Client: What is the target, and how does the starting design sit on it?

Consultant: The target is SecB, a protein-export chaperone, from Parapedobacter koreensis.

Client: Here is its sequence: MDLAEFALVNQQYKFTPPDEDKIDVGALVDQYEIDIDFSINTQDNIRFQVYVAIGVNKNGALPGYAISSEGVGFFDFSKAADISKKEKGEFLQFSGISICINQMRGIIATLTSNGPFGKYLLPSIDVNDLLSEKLKAISKGGAKSPKASKTSPKK

And here is the 63-residue minibinder, our first baseline: NIHIHLAEKNLAQFISFYVEEYLGEEEAEEFLERSRGLSLPEILRYAEERYPDYYPEFLSFFQ

Folding the sequences together gives this model.
């Protein structure tokens, strides 16, 4: 149940020079917003396509790099015939998305290797933690109706 | 600062894999159709109301 293939399907790159003559490039790139989208598709429940889109400062709010990259990972479960569709979905969410992000990390590093700020490496990304935090926030108050009253403002 | 987008259709799709396995393809298709246009909290609420015996398992995949 490994990545059979990964294909880059769209990439946009722009460099905007900073206004100041001297800047701390490391500190600047550490501030870049990183946006991740994904989807999981299949036609036969054996071959799955995991789409990942990564934006790095893609709106150009900061100077330097503005990057948008989209790729598709192909996962083949034909040699795991006894795994359920639920188990395949769990693997793809827990591991498949992260595998695709790691492929994209290499692609973005290569893309920027000749750039004015040098090679940009994505930071460590824990997909499971990010998704867990989102689900916990959505389910806050025990997943009850939206009338979850204003009793606890701490959030 | 790292943001991941959890789209409504991604959440519904993942739940539908469980629904299909336990209740069959027709039920999974109906779940997806009924989930169209719902927000993330509404999808979770609907899944809890419709499939109370399976709902705790849906949540476990985010563990």
């Amino acid at each position: 149940m490994d990545l059979a293939e990964f294909a880059l399907v769209n990439q946009q790159y722009k460099f905007t020079p900073p206004d100041e003559d001297k800047i701390d490039v490391g500190a600047l790139v550490d501030q870049y917003e990183i946006d991740i989208d994904f989807s999981i598709n299949t036609q036969d429940n054996i071959r799955f396509q995991v789409y990942v889109a990564i934006g790095v400062n893609k709106n150009g709010a900061l100077p330097g790099y503005a990057i948008s990259s989209e790729g598709v990972g192909f996962f083949d479960f034909s040699k795991a015939a006894d795994i359920s569709k639920k188990e395949k979905g769990e693997f793809l969410q827990f591991s498949g998305i992260s595998i695709c992000i790691n492929q994209m990390r290499g692609i973005i590093a290569t893309l920027t290797s000749n750039g004015p700020f040098g090679k940009y490496l994505l930071p460590s990304i824990d997909v499971n933690d990010l998704l867990s935090e989102k689900l916990k926030a959505i389910s806050k108050g025990g997943a009850k109706s939206p009338k979850a009253s204003k009793t606890s403002p701490k959030k | 600062n790292i943001h991941i987008h959890l789209a409504e259709k991604n959440l519904a799709q993942f739940i539908s894999f469980y629904v299909e396995e336990y209740l069959g393809e027709e039920e999974a298709e109906e779940f997806l159709e009924r989930s169209r246009g719902l927000s993330l909290p509404e999808i979770l609420r609907y899944a809890e109301e419709r499939y109370p015996d399976y709902y705790p398992e849906f949540l476990s995949f985010f563990q």

Consultant: Every structure and binding verdict here comes from computation, with nothing measured. The binder's opening strand pairs with the target's strand at Ile34 and Ile36. Its first helix runs past target Phe38 and Ile40 toward Lys85, Lys86 and Glu90, while its later helices reach target Phe94, Leu131, Leu135 and Ile138.

Client: What happens with I2M, N10I and F62L on the binder?

Consultant: Together they are predicted to be very harmful, so the baseline stays. In the starting design, Ile2 rests on target Ile34, Pro123 and Ile125, Asn10 hydrogen-bonds to target Phe38's backbone, and Phe62 covers target Leu131 and Leu135. The variant cannot be placed reliably, and no single change can be blamed.

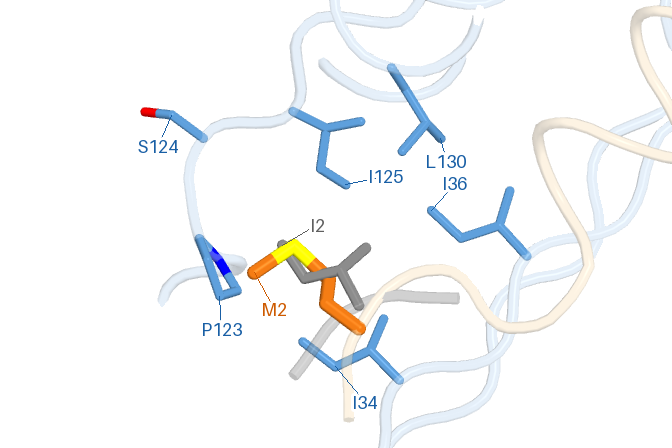
I2M near target Ile34, Pro123 and Ile125, with the old side chain gray, the new one orange and target residues blue. In every panel, a dashed line is a polar contact in that particular model; the text goes by what most predictions agree on, which may be fewer bonds.

Client: And F17W, in the first helix?

Consultant: That design is more likely to bind, by the model, and becomes the baseline. Phe17 lies against target Lys85 and Gly89; tryptophan keeps those contacts and adds Ile40 and Lys86. Its broader ring probably covers more of the space beside the glycine and the lysines' hydrocarbon stems.

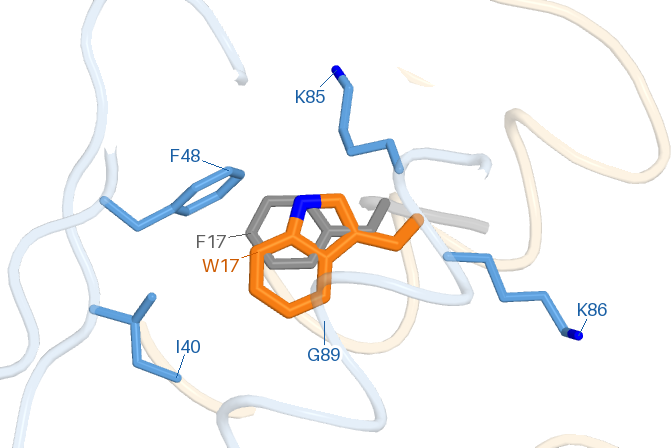
F17W among target Ile40, Lys85, Lys86 and Gly89.

Client: How about E21T, P41L and Q63W?

Consultant: Predicted binding becomes much less likely, and none is kept. Glu21 hydrogen-bonds to target Ser84 and leans on Lys86, whereas the shorter threonine hardly reaches the surface. Leu41 meets target Ile138 as proline does, and the terminal Trp63 gains target Leu135 and Lys136. Losing Glu21's bond may matter, but this step doesn't isolate it.

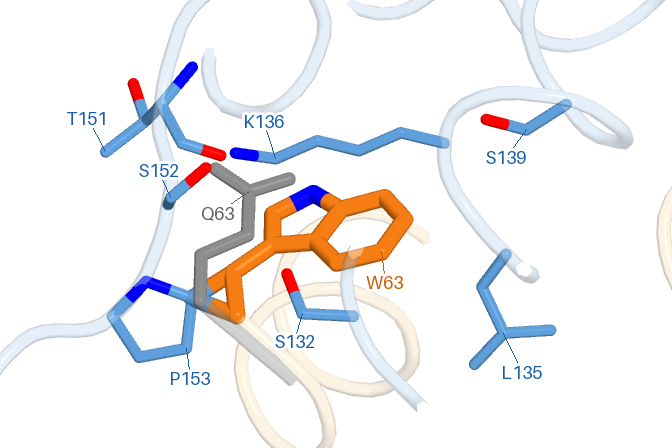
Q63W beside target Ser132, Leu135 and Lys136.

Client: What do H3Y and Q63E do?

Consultant: The pair is predicted to be harmless, without displacing the baseline. Tyr3 replaces histidine's hydrogen bond to target Glu33 with packing, and the strands stay paired through their backbones. Residue 63 only grazes target Ser132 either way.

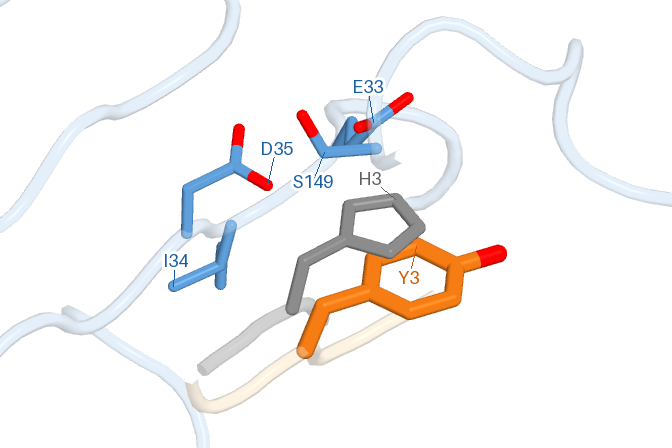
H3Y beside target Glu33, Ile34 and Asp35.

Client: Suppose we make I2L, L6V and Q13D?

Consultant: By the model, this variant is far less likely to bind, and it is dropped. Baseline Ile2 touches target Ile34 and Ile125, Leu6 fits against target Phe38, Leu131 and Leu135, and Gln13 hydrogen-bonds to target Ile40's backbone. Valine and aspartate may be too short, but without a dependable pose that is conjecture.

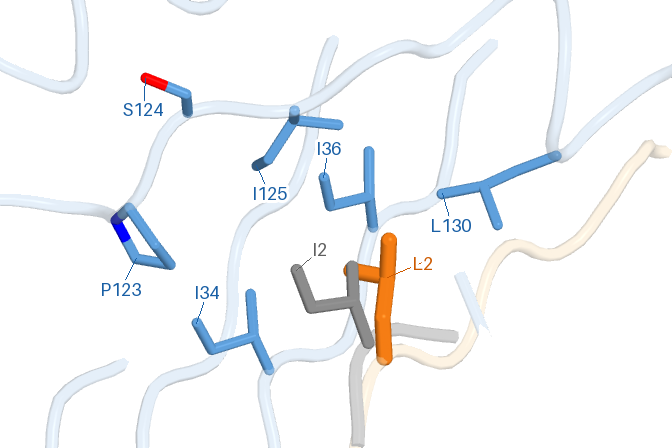
I2L near target Ile34, Ile36 and Ile125.

Client: What about L44A with F61G?

Consultant: The predicted chance of binding hardly moves, and the baseline stands. Leu44 contacts target Leu135, Ile138 and Ser139, and Phe61 contacts target Glu90 and Phe94. Alanine and glycine give up nearly all of that, suggesting these contacts contribute little.

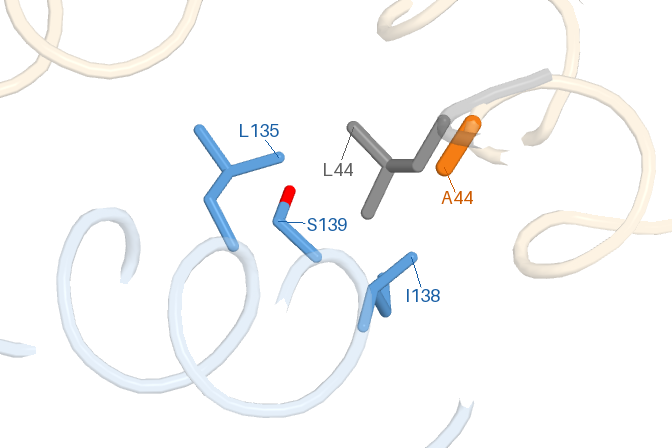
L44A beside target Leu135, Ile138 and Ser139.

Client: And H3E with N10I?

Consultant: The model rates them as very harmful, so both are discarded. Glu3 loses histidine's bond to target Glu33 and the backbone pairing with Ile36, perhaps because an acid is repelled by target Glu33 and Asp35. Ile10 extends from target Phe38 to Phe94, Val127 and Leu131, yet binder Leu6 and Leu11 come off target Leu135. N10I also features in the first step, which raises suspicion without settling the cause.

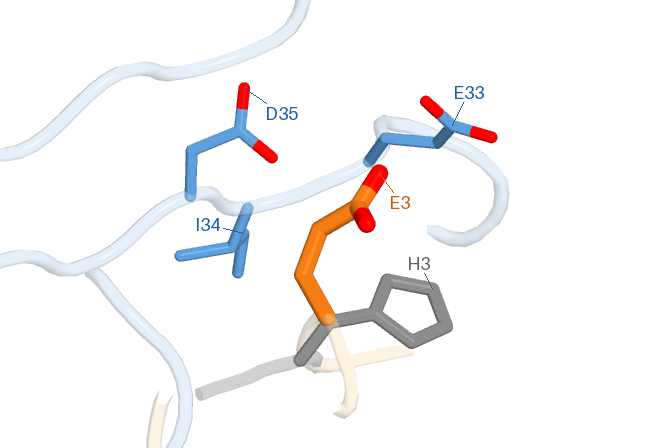
H3E next to target Glu33, Ile34 and Asp35.

Client: What does H3R do alone?

Consultant: It is predicted to be harmless but no help, and isn't adopted here. Arginine replaces histidine's hydrogen bond with salt bridges to target Glu33 and Asp35, keeping the strand pairing. Exposed salt bridges often yield little, since water already satisfies the charges.

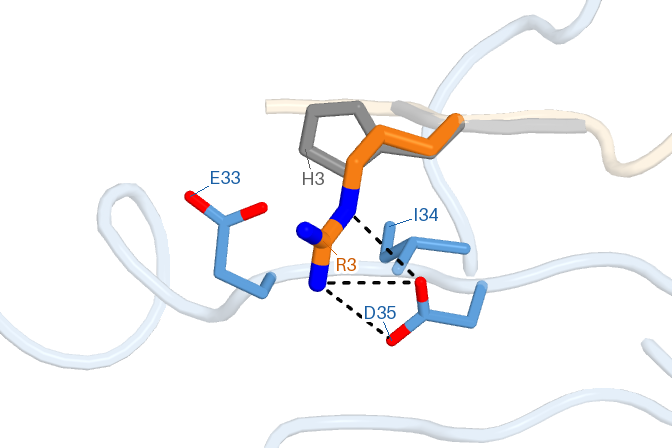
H3R alongside target Glu33, Ile34 and Asp35.

Client: And E20K?

Consultant: Binding is far less likely, by the model, so Glu20 stays. It forms a salt bridge with target Lys85, and lysine would presumably turn that attraction into repulsion. The variant has no trustworthy pose to confirm this.

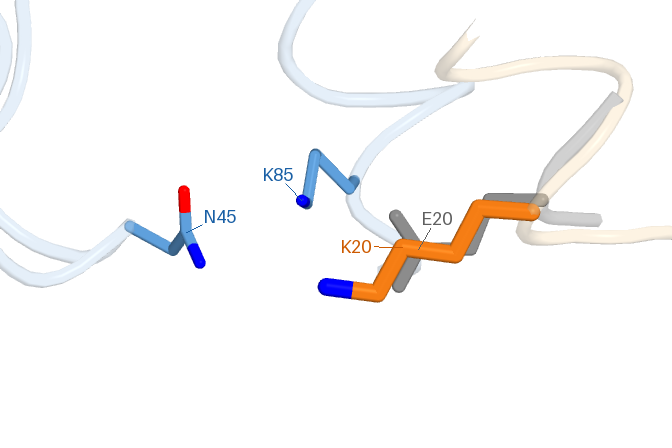
E20K, overlaid on the baseline's pose, near target Asn45 and Lys85.

Client: How do Y18D and F61D fare?

Consultant: They come out about even in the prediction, leaving the baseline in place. Tyr18 packs against target Lys86 and hydrogen-bonds to Glu90, while Phe61 touches target Glu90 and Phe94. Each aspartate forms a salt bridge with Lys86 but sits near the negative Glu90, so attraction and repulsion may cancel.

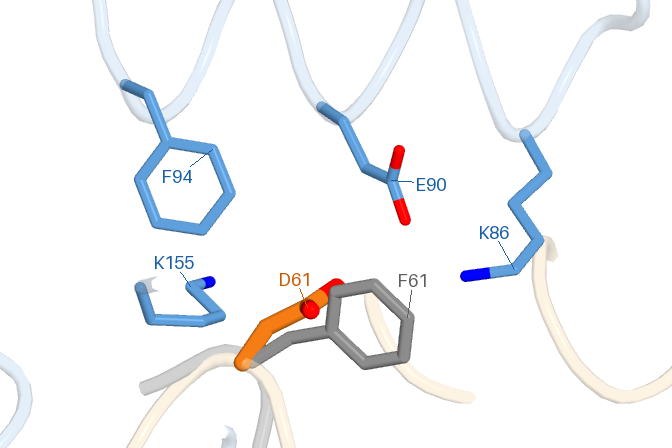
F61D near target Lys86, Glu90 and Phe94.

Client: What about L6I and N10Q?

Consultant: This combination is predicted to be helpful and becomes the baseline. Ile6, in the loop after the strand, keeps target Phe38 but releases Leu131 and Leu135. Where Asn10 now touches only target Phe38, the longer glutamine also reaches Ile40 and hydrogen-bonds to its backbone. That bond is a plausible benefit, though the changes share the credit.

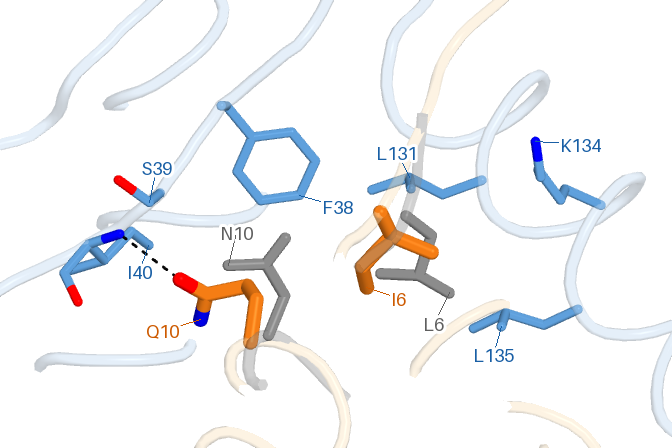
L6I and N10Q with target Phe38, Ile40, Leu131 and Leu135.

Client: And H3R together with F14M and P56R?

Consultant: The model makes binding more likely, and all three enter the baseline. Arg3 again bridges to target Glu33 and Asp35. Met14 keeps phenylalanine's contacts with target Phe38 and Gln93 but loses Ile40, and residue 56 has no lasting target contact either way. Elsewhere, binder Glu57 gains a salt bridge to target Lys86. Since H3R alone is neutral on the earlier baseline, the contacts don't reveal the source of the gain.

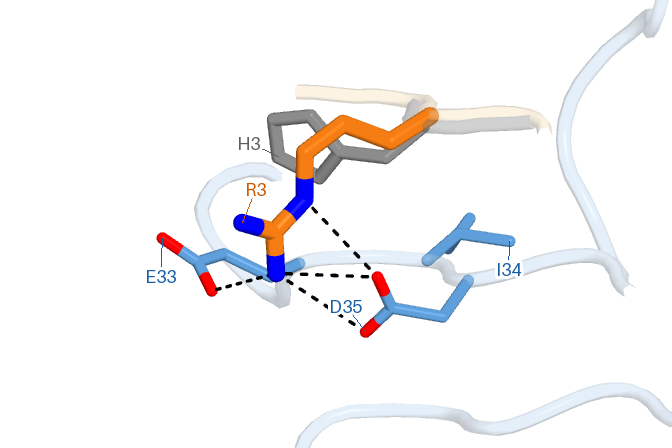
H3R with target Glu33, Ile34 and Asp35.

Client: What happens with R3W, Q10W and F61H?

Consultant: A large drop in the predicted chance of binding rules them out. Trp3 gives up arginine's salt bridges, and His61 adds a hydrogen bond to target Glu90. Trp10 loses the bond to target Ile40's backbone while pushing in toward Val50, Leu92 and Ile97. Binder Asn1 and Ile4 lose contacts too, so the bulky ring may unsettle the strand, though its effect isn't isolated.

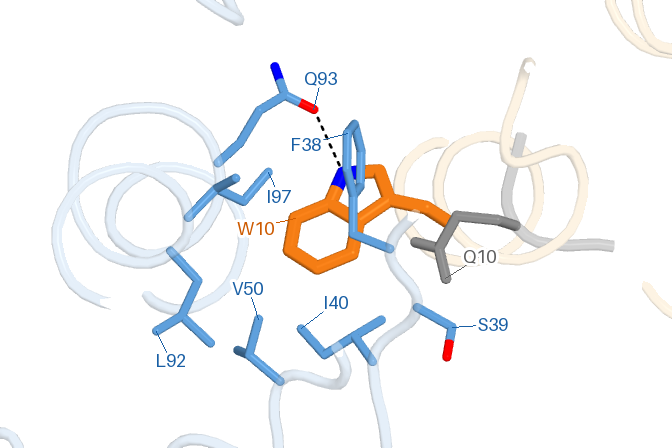
Q10W among target Phe38, Ile40, Val50, Leu92 and Ile97.

Client: How about M14Q and W17Y?

Consultant: These are predicted to be harmful and are not kept. Gln14 retains target Gln93 but loses Phe38, and Tyr17 retains target Lys85, Lys86 and Gly89 but loses Ile40. Binder Gln13's bond to Ile40's backbone also goes. Smaller or more polar side chains probably cover this hydrophobic patch less well.

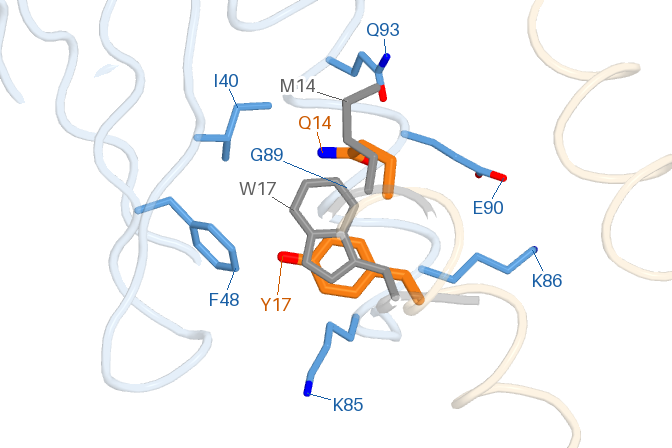
W17Y and M14Q near target Ile40, Lys85, Gly89 and Gln93.

Client: And the binder changes E33R and F62L?

Consultant: Harmless, the model predicts, but no improvement, so the baseline holds. Binder residue 33 makes no consistent target contact in either form. Leu62 keeps target Leu131 and Ser132 while losing Gln93, Phe94 and Leu135. The ring seems dispensable here, hinting that F62L alone doesn't explain the first step.

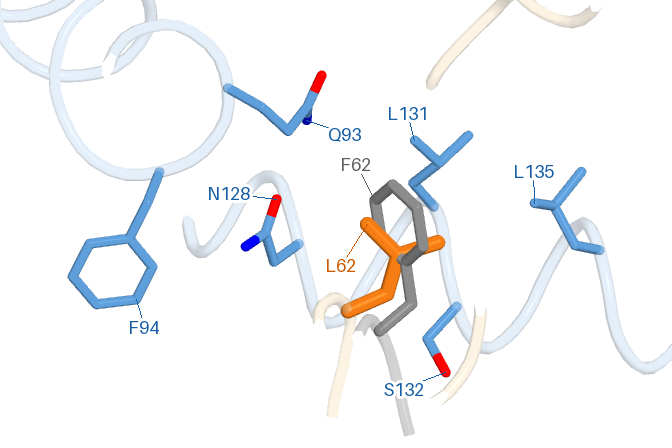
F62L beside target Phe94, Leu131, Ser132 and Leu135.

Client: What does E20I do?

Consultant: It leaves the design less likely to bind, by the model, and Glu20 is retained. Isoleucine loses the salt bridge to target Lys85 and finds no replacement contact. Removing the charge costs less than reversing it does on the earlier baseline, consistent with a useful attraction.

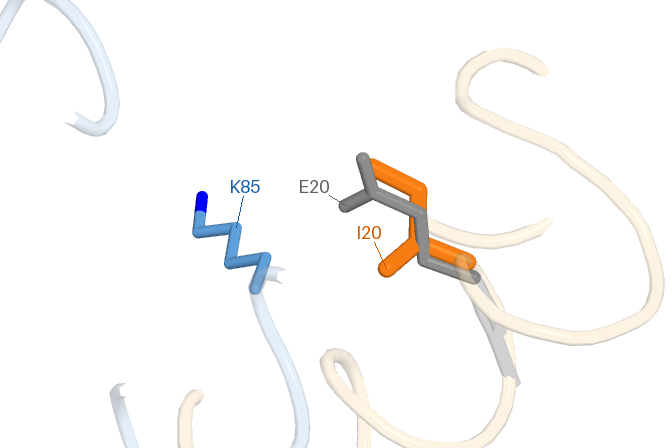
E20I near target Lys85.

Client: Which design is best overall?

Consultant: The one carrying H3R, L6I, N10Q, F14M, F17W and P56R. It has a confidently modelled interface and is far more likely to bind than the start, by the model.

Its sequence is: NIRIHIAEKQLAQMISWYVEEYLGEEEAEEFLERSRGLSLPEILRYAEERYPDYYREFLSFFQ

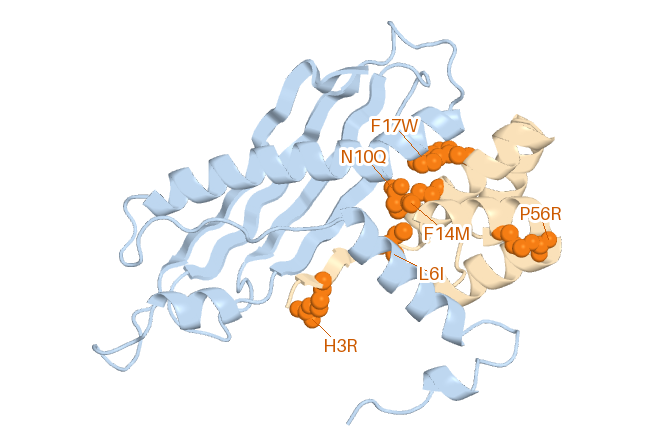
The final complex, with the target pale blue, the binder pale orange and side chains that differ from the start as orange spheres.

Client: So what does this target want from a binder?

Consultant: The predictions favor a strand paired with target Ile34 and Ile36, with hydrophobic side chains at binder positions 2, 4 and 6. Along the first helix, the best-supported choices are tryptophan at 17, spanning target Ile40 to Gly89, and glutamate at 20, facing target Lys85. Glutamine at 10, bonding to target Ile40's backbone, and methionine at 14, against target Phe38, are favored only as parts of combinations. Binder position 3 tolerates histidine, tyrosine or arginine, and positions 18, 44, 61 and 62 accept smaller residues in the pairs tried.

The predictions argue against removing or reversing the charge at binder position 20. Less certainly, they disfavor an acid at 3, isoleucine or tryptophan at 10, and shortening Glu21. Extra hydrophobic contact is a poor guide by itself, since several variants gain it and still lose predicted binding.